# Minibinder design against a Bacillaceae CBS domain-containing protein

Target sequence: MQTIQKHMTTFAECCSPSDDLYTLAKKMKENEIGFLPIVKDDHLVGCVTDRDVVIDGLAKEVQPNEVTAENIMQEKVITGYPDMSVDEASRLMQDHQIQRLVVTEDQKVKGVVSIGDLAVSKNADQAAGNTLSEISKPHPS

Starting binder: SRAEALLERIRSDLENHVEGALEAGLSPNDAFRLAKRKVGEWRPNIRRQVRKMRPRSPAEEERIVDRIQAEAREFLERRSR

The predicted pose of the binder on its target:
Amino acid sequence: MQTIQKHMTTFAECCSPSDDLYTLAKKMKENEIGFLPIVKDDHLVGCVTDRDVVIDGLAKEVQPNEVTAENIMQEKVITGYPDMSVDEASRLMQDHQIQRLVVTEDQKVKGVVSIGDLAVSKNADQAAGNTLSEISKPHPS
Amino acid sequence: SRAEALLERIRSDLENHVEGALEAGLSPNDAFRLAKRKVGEWRPNIRRQVRKMRPRSPAEEERIVDRIQAEAREFLERRSR
Repeated sequence: MQTIQKHMTTFAECCSPSDDLYTLAKKMKENEIGFLPIVKDDHLVGCVTDRDVVIDGLAKEVQPNEVTAENIMQEKVITGYPDMSVDEASRLMQDHQIQRLVVTEDQKVKGVVSIGDLAVSKNADQAAGNTLSEISKPHPS
Repeated sequence: SRAEALLERIRSDLENHVEGALEAGLSPNDAFRLAKRKVGEWRPNIRRQVRKMRPRSPAEEERIVDRIQAEAREFLERRSR
């Protein structure tokens, strides 16, 4: 059984609840991603997407440096755990239409996996009869 | 150093990625090829970690990033032999 801990990136960028909209947008641009986990004292406390920044951040009619991740973050985060199977993780991500899954243990962030990371595993399952194909969605969050 | 700590984390992640691909049935050649792609894909992440080390200039930042990527690729090369 393939588990997601063998496919995660353990040095992924995270943000604090106090990061403002400018900081969030800059990190999304620099990471080329639309998704940032929000971490306080090594514990996952939420997540913010580029949609959250636009919809809930900029629409608040206040200065972007006065809105923080804590103000706009989604506190219920879809997560995986290190021993979660690749198949379960792939299904979970498909069901929730997410491109990245935060991996936690005891609410601490252990890493992040992407759809592309898991596609490598599934390509091996298909190797007996199929050519490699791209099954991931575009990189939104 | 902080650069050495980052490199060790990268090497650990690369080792896991290679092992995962091998366990999934990919050939050694394909497993190492995919791991090398991850090093390239990680460049923005590596740069941000290096930036937290407060390099003295953008040029120094790039030199450290280049060195870390080169050492990560060298690590994979040694493992593939």

All structures here are computed, and every statement about binding comes from those calculations, not from experiments.

## Candidate 1: R9->Q

With R9->Q in the binder's first helix, predicted binding is unchanged. The arginine packs against target T10 and F11 and hydrogen-bonds to the T10 backbone, whereas glutamine only grazes them, so these contacts appear dispensable. The starting binder remains the current lead.

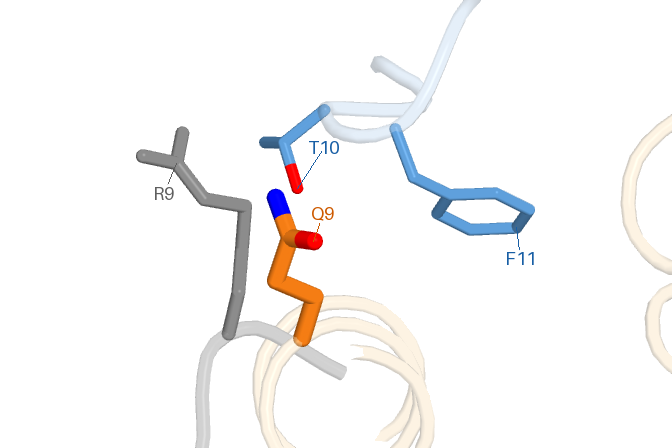
R9->Q beside target T10 and F11, with the old side chain in gray, the new one in orange and target residues in blue. These views use one predicted model apiece and draw its polar contacts as dashes; the text goes by what most predictions agree on, which may be fewer bonds.

## Candidate 2: E19->Q + A21->M + E23->A

This set of first-helix mutations ranks far worse, and no reliable complex emerges. In the current lead, binder E19 and E23 both form salt bridges with target K6, while A21 has no consistent partner. Removing the negative charge around that lysine is a plausible cause, though the bulkier methionine may contribute.

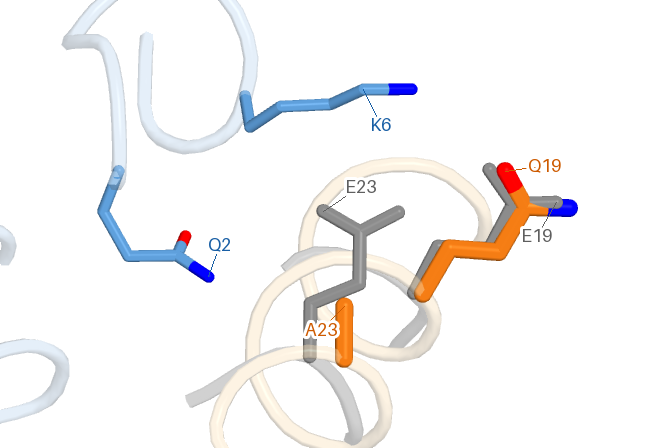
E23->A and E19->Q near target Q2 and K6.

## Candidate 3: R9->K + N16->S + L26->A

Predicted affinity is lower for R9->K + N16->S + L26->A. Binder position 9 draws back from target T10 and F11, position 16 from K6, and loop position 26 from A124. Because candidate 1 tolerates a similar loss at position 9, the shorter side chains at 16 and 26 are the likelier causes.

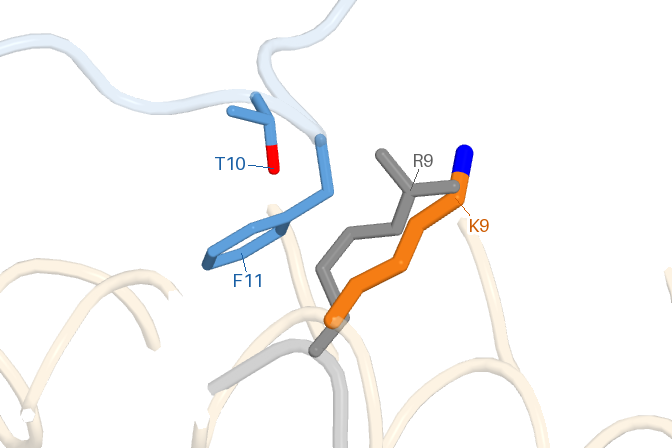
R9->K beside target T10 and F11.

## Candidate 4: R9->Q + H17->R + L26->Y

The calculation favors R9->Q + H17->R + L26->Y, which becomes the current lead. Binder H17 rests against target H7 and hydrogen-bonds to the M8 backbone. Arginine, longer and positively charged, still lies against H7 but hydrogen-bonds to its backbone and to T9, and reaches D117 for a salt bridge. Its own backbone bonds to that of target K6.

In the loop, leucine packs only on target A124, while tyrosine also covers V120 and hydrogen-bonds to its backbone. Binder E23 loses a backbone hydrogen bond to target Q2. R9->Q has no effect alone, so the gain probably comes from position 17, position 26 or both.

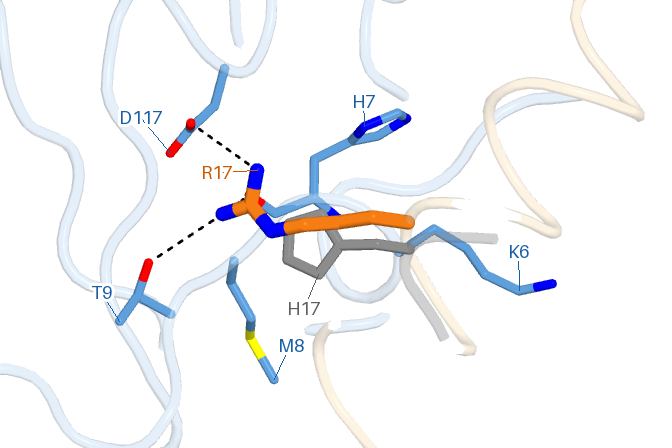
H17->R among target K6, H7, M8, T9 and D117.

## Candidate 5: R48->A

Predicted binding is greatly improved by R48->A in the second helix, and the mutation is carried forward. The arginine forms salt bridges with target E13 and E30, but also presses against N31 and the like-charged K27. Alanine only brushes E13 and N31, and binder A24 now packs on target S121. Relief from crowding and repulsion may be worth more here than the salt bridges.

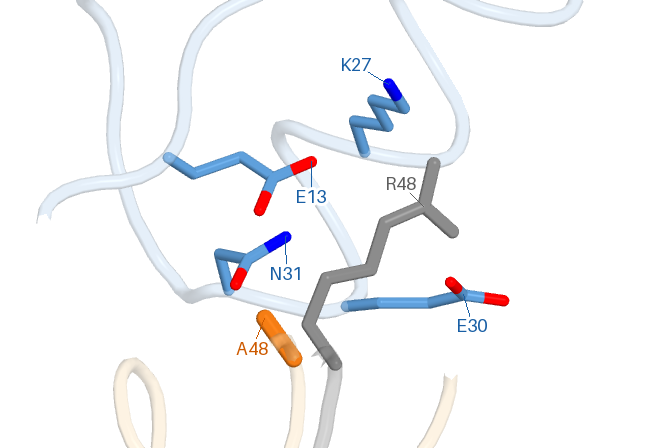
R48->A near target E13, K27, E30 and N31.

## Candidate 6: N16->D + G20->S + R51->N

This combination is strongly disfavored by the calculation, which finds no dependable binding arrangement. In the current lead, binder N16 lies against target K6, the G20 backbone hydrogen-bonds to Q2, and R51 pairs with E30. Serine adds a side chain where the helix approaches the target closely, and asparagine cannot form the salt bridge to E30. Any of the three mutations could be responsible.

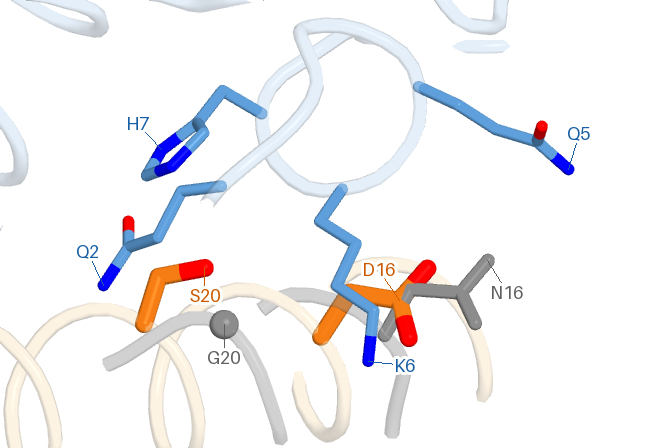
G20->S and N16->D near target Q2, Q5, K6 and H7.

## Candidate 7: W42->S

W42->S alone ranks far worse and leaves the binder's placement uncertain. This second-helix tryptophan packs on target T9 and F11 and hydrogen-bonds to T9. Serine is much too small to replace the ring, which suggests that this aromatic surface anchors the interface.

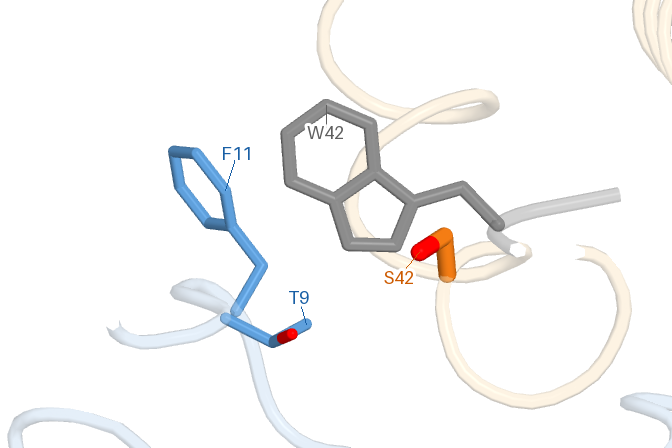
W42->S beside target T9 and F11.

## Candidate 8: R17->N

With R17->N, predicted affinity is lower. Asparagine keeps the backbone-to-backbone bond with target K6 and adds another hydrogen bond to that backbone, but the contacts with H7, T9 and D117 disappear. Binder G20 and E23 also lose hydrogen bonds to target Q2. A short, neutral side chain seems to replace only part of what arginine provides.

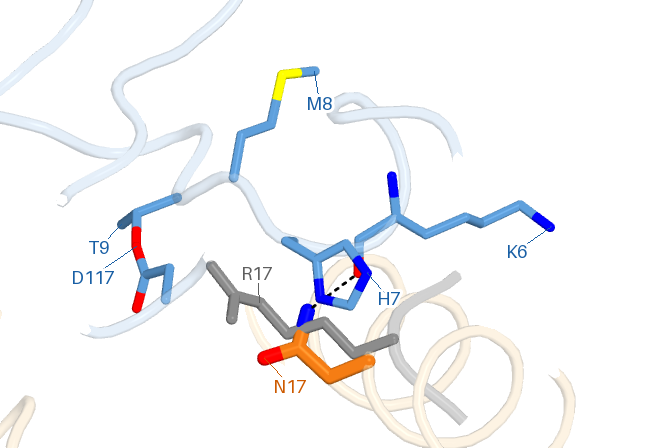
R17->N among target K6, H7, M8, T9 and D117.

## Candidate 9: Y26->F + A48->E + R51->F

Predicted binding is sharply reduced for Y26->F + A48->E + R51->F, with no trustworthy model of the complex. Phenylalanine at binder position 26 lacks the hydroxyl that can bond to the target V120 backbone. The other mutations put an acid near target E13 and remove the salt bridge to E30. Each is a possible liability, and their effects cannot be separated.

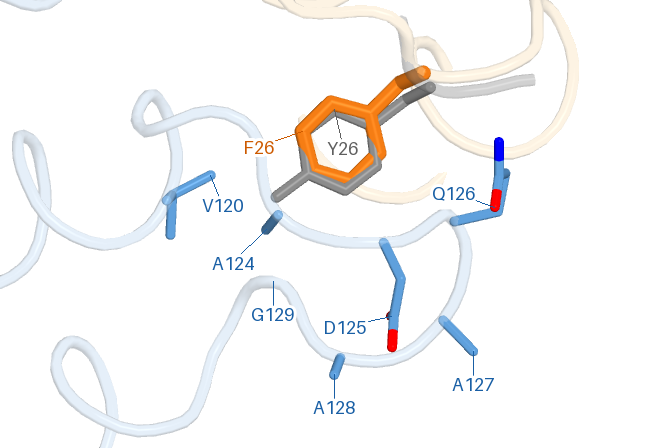
Y26->F near target V120 and the stretch from A124 to G129.

## Candidate 10: N16->V + R17->E + Q49->E

The binder with N16->V + R17->E + Q49->E ranks far worse and cannot be placed with confidence. Reversing the charge at position 17 would set an acid against target D117, a likely source of repulsion. However, the mutations also replace binder N16, which packs on target K6, and Q49, which packs on F11 and hydrogen-bonds to its backbone.

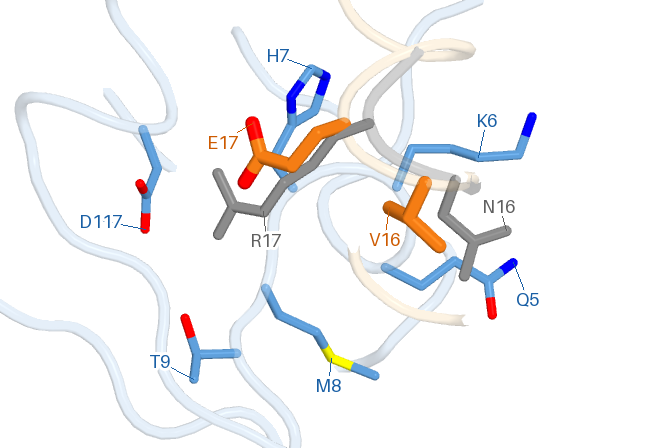
R17->E and N16->V laid onto the earlier design's pose, near target Q5 through T9 and D117.

## Candidate 11: N16->E

The calculation strongly disfavors N16->E. Glutamate still packs on target K6, but no salt bridge forms despite the opposite charges, and neighboring binder R17 loses its backbone bond to K6. A small shift of the helix may be involved, though the contacts do not fully explain so large a drop.

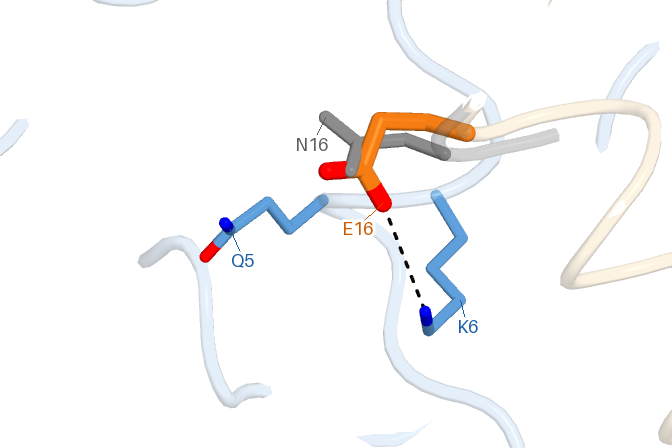
N16->E beside target Q5 and K6.

## Candidate 12: N16->Y + Y26->L + K38->R

Predicted affinity is much lower with N16->Y + Y26->L + K38->R, and the binding geometry is unresolved. The mutations put a bulky ring beside target K6, remove the tyrosine that bonds to target V120, and enlarge the second-helix residue paired with target D117. Leucine at 26 and lysine at 38 both belong to the starting interface, but that does not establish which mutation does the damage.

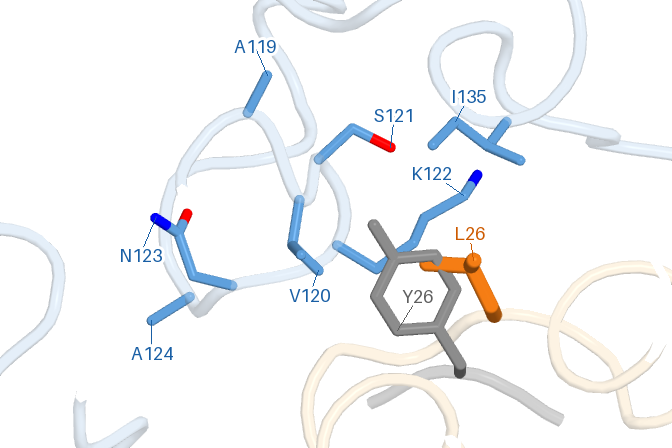
Y26->L near target A119 through A124 and I135.

## Candidate 13: P44->G

P44->G leaves predicted binding essentially unchanged, and the current lead keeps its proline. That second-helix residue packs on target N31 and E32, whereas glycine hardly reaches N31. In possible compensation, binder A48 settles against target E13 and N31, and binder Q49 gains a hydrogen bond to E13.

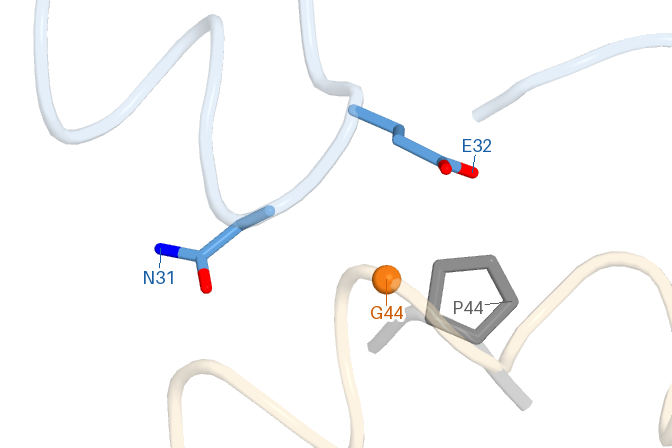
P44->G beside target N31 and E32.

## Candidate 14: R17->L

R17->L ranks far worse than the current lead. Only the backbone bond to target K6 survives at this position. Leucine can neither hydrogen-bond through its side chain nor pair with target D117, which may explain why it fares worse than even asparagine.

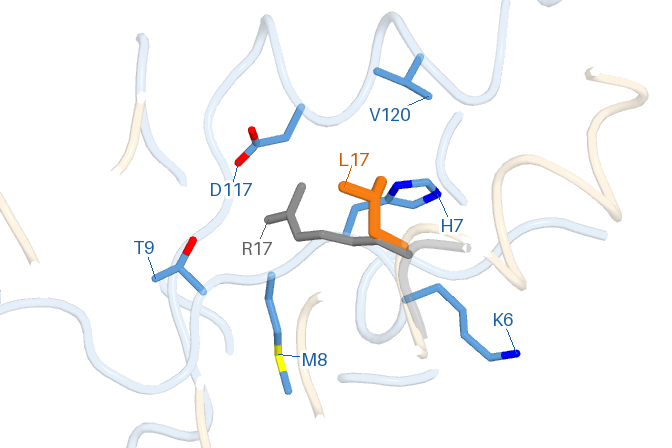
R17->L among target K6, H7, M8, T9, D117 and V120.

## Candidate 15: R17->V

For R17->V, predicted binding is greatly reduced. The short, branched valine makes only faint contact with target K6 and keeps none of arginine's bonds. Together with the asparagine and leucine results, this suggests that the site rewards reach, polarity and positive charge.

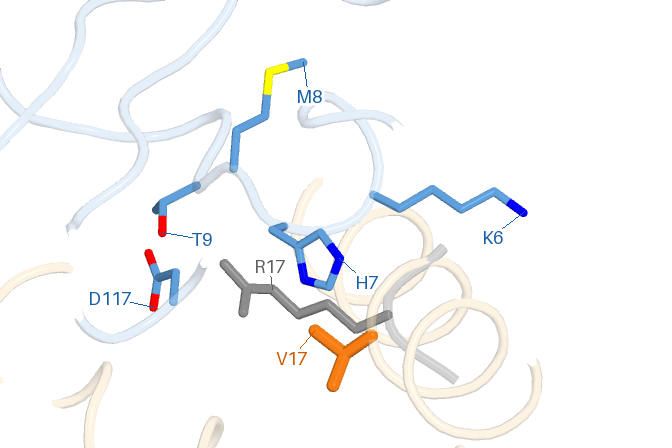
R17->V among target K6, H7, M8, T9 and D117.

## Candidate 16: N45->Q

Predicted affinity is higher with N45->Q, and the mutation is kept. In the second helix, asparagine packs on target F11, while the longer glutamine lies against N31 instead. Farther away, binder Y26 gains a hydrogen bond to the target A124 backbone, so the benefit may reflect a slight reseating of the whole binder.

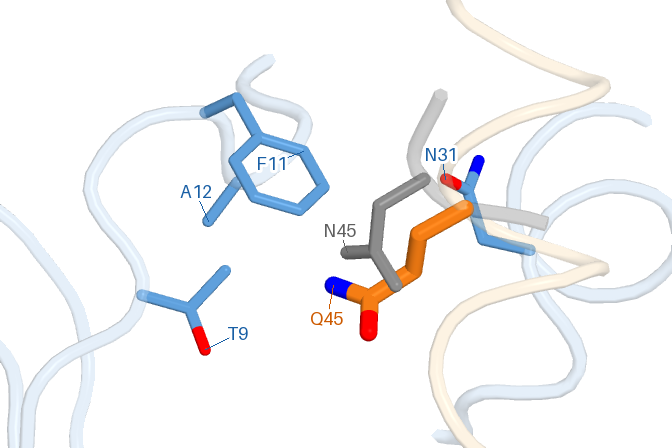
N45->Q near target T9, F11, A12 and N31.

## The resulting design

Candidate 16 is the best overall, carrying R9->Q + H17->R + L26->Y + N45->Q + R48->A. It ranks far better than the starting binder, and its interface is predicted with confidence.

Final sequence: SRAEALLEQIRSDLENRVEGALEAGYSPNDAFRLAKRKVGEWRPQIRAQVRKMRPRSPAEEERIVDRIQAEAREFLERRSR

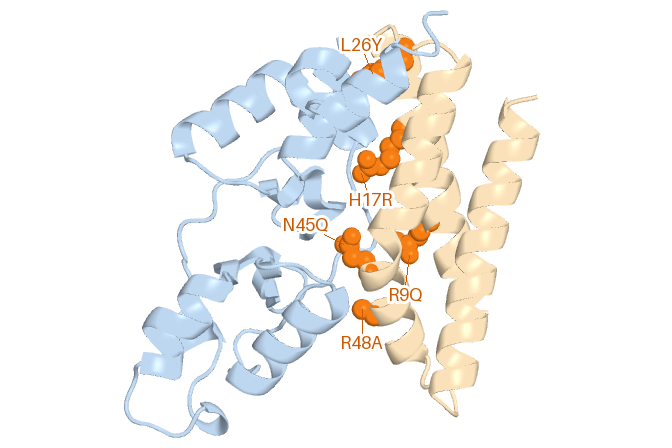
The final complex, with the target in pale blue, the binder in pale orange and side chains that differ from the start as orange spheres.

## What this target wants from a binder

The predictions most clearly favor arginine at binder position 17, bridging target H7, T9 and D117, and tryptophan at 42, covering target T9 and F11. They also favor asparagine at 16, alanine at the crowded position 48 and glutamine at 45. Binder positions 9 and 44 each tolerate a smaller residue.

Support is less direct for features changed only in combination. These are binder E19 and E23 facing target K6, G20 beside Q2, Y26 over V120 and A124, K38 opposite D117, Q49 at F11, and R51 opposite E30. Binder L6, I10, D13, L34 and K52 also contact the target but are untested.

The calculations argue against short or nonpolar residues at binder position 17, serine at 42, glutamate at 16 and arginine at 48. Charge pairing alone is an unreliable guide, since the largest predicted gain from a single mutation removes salt bridges beside target K27.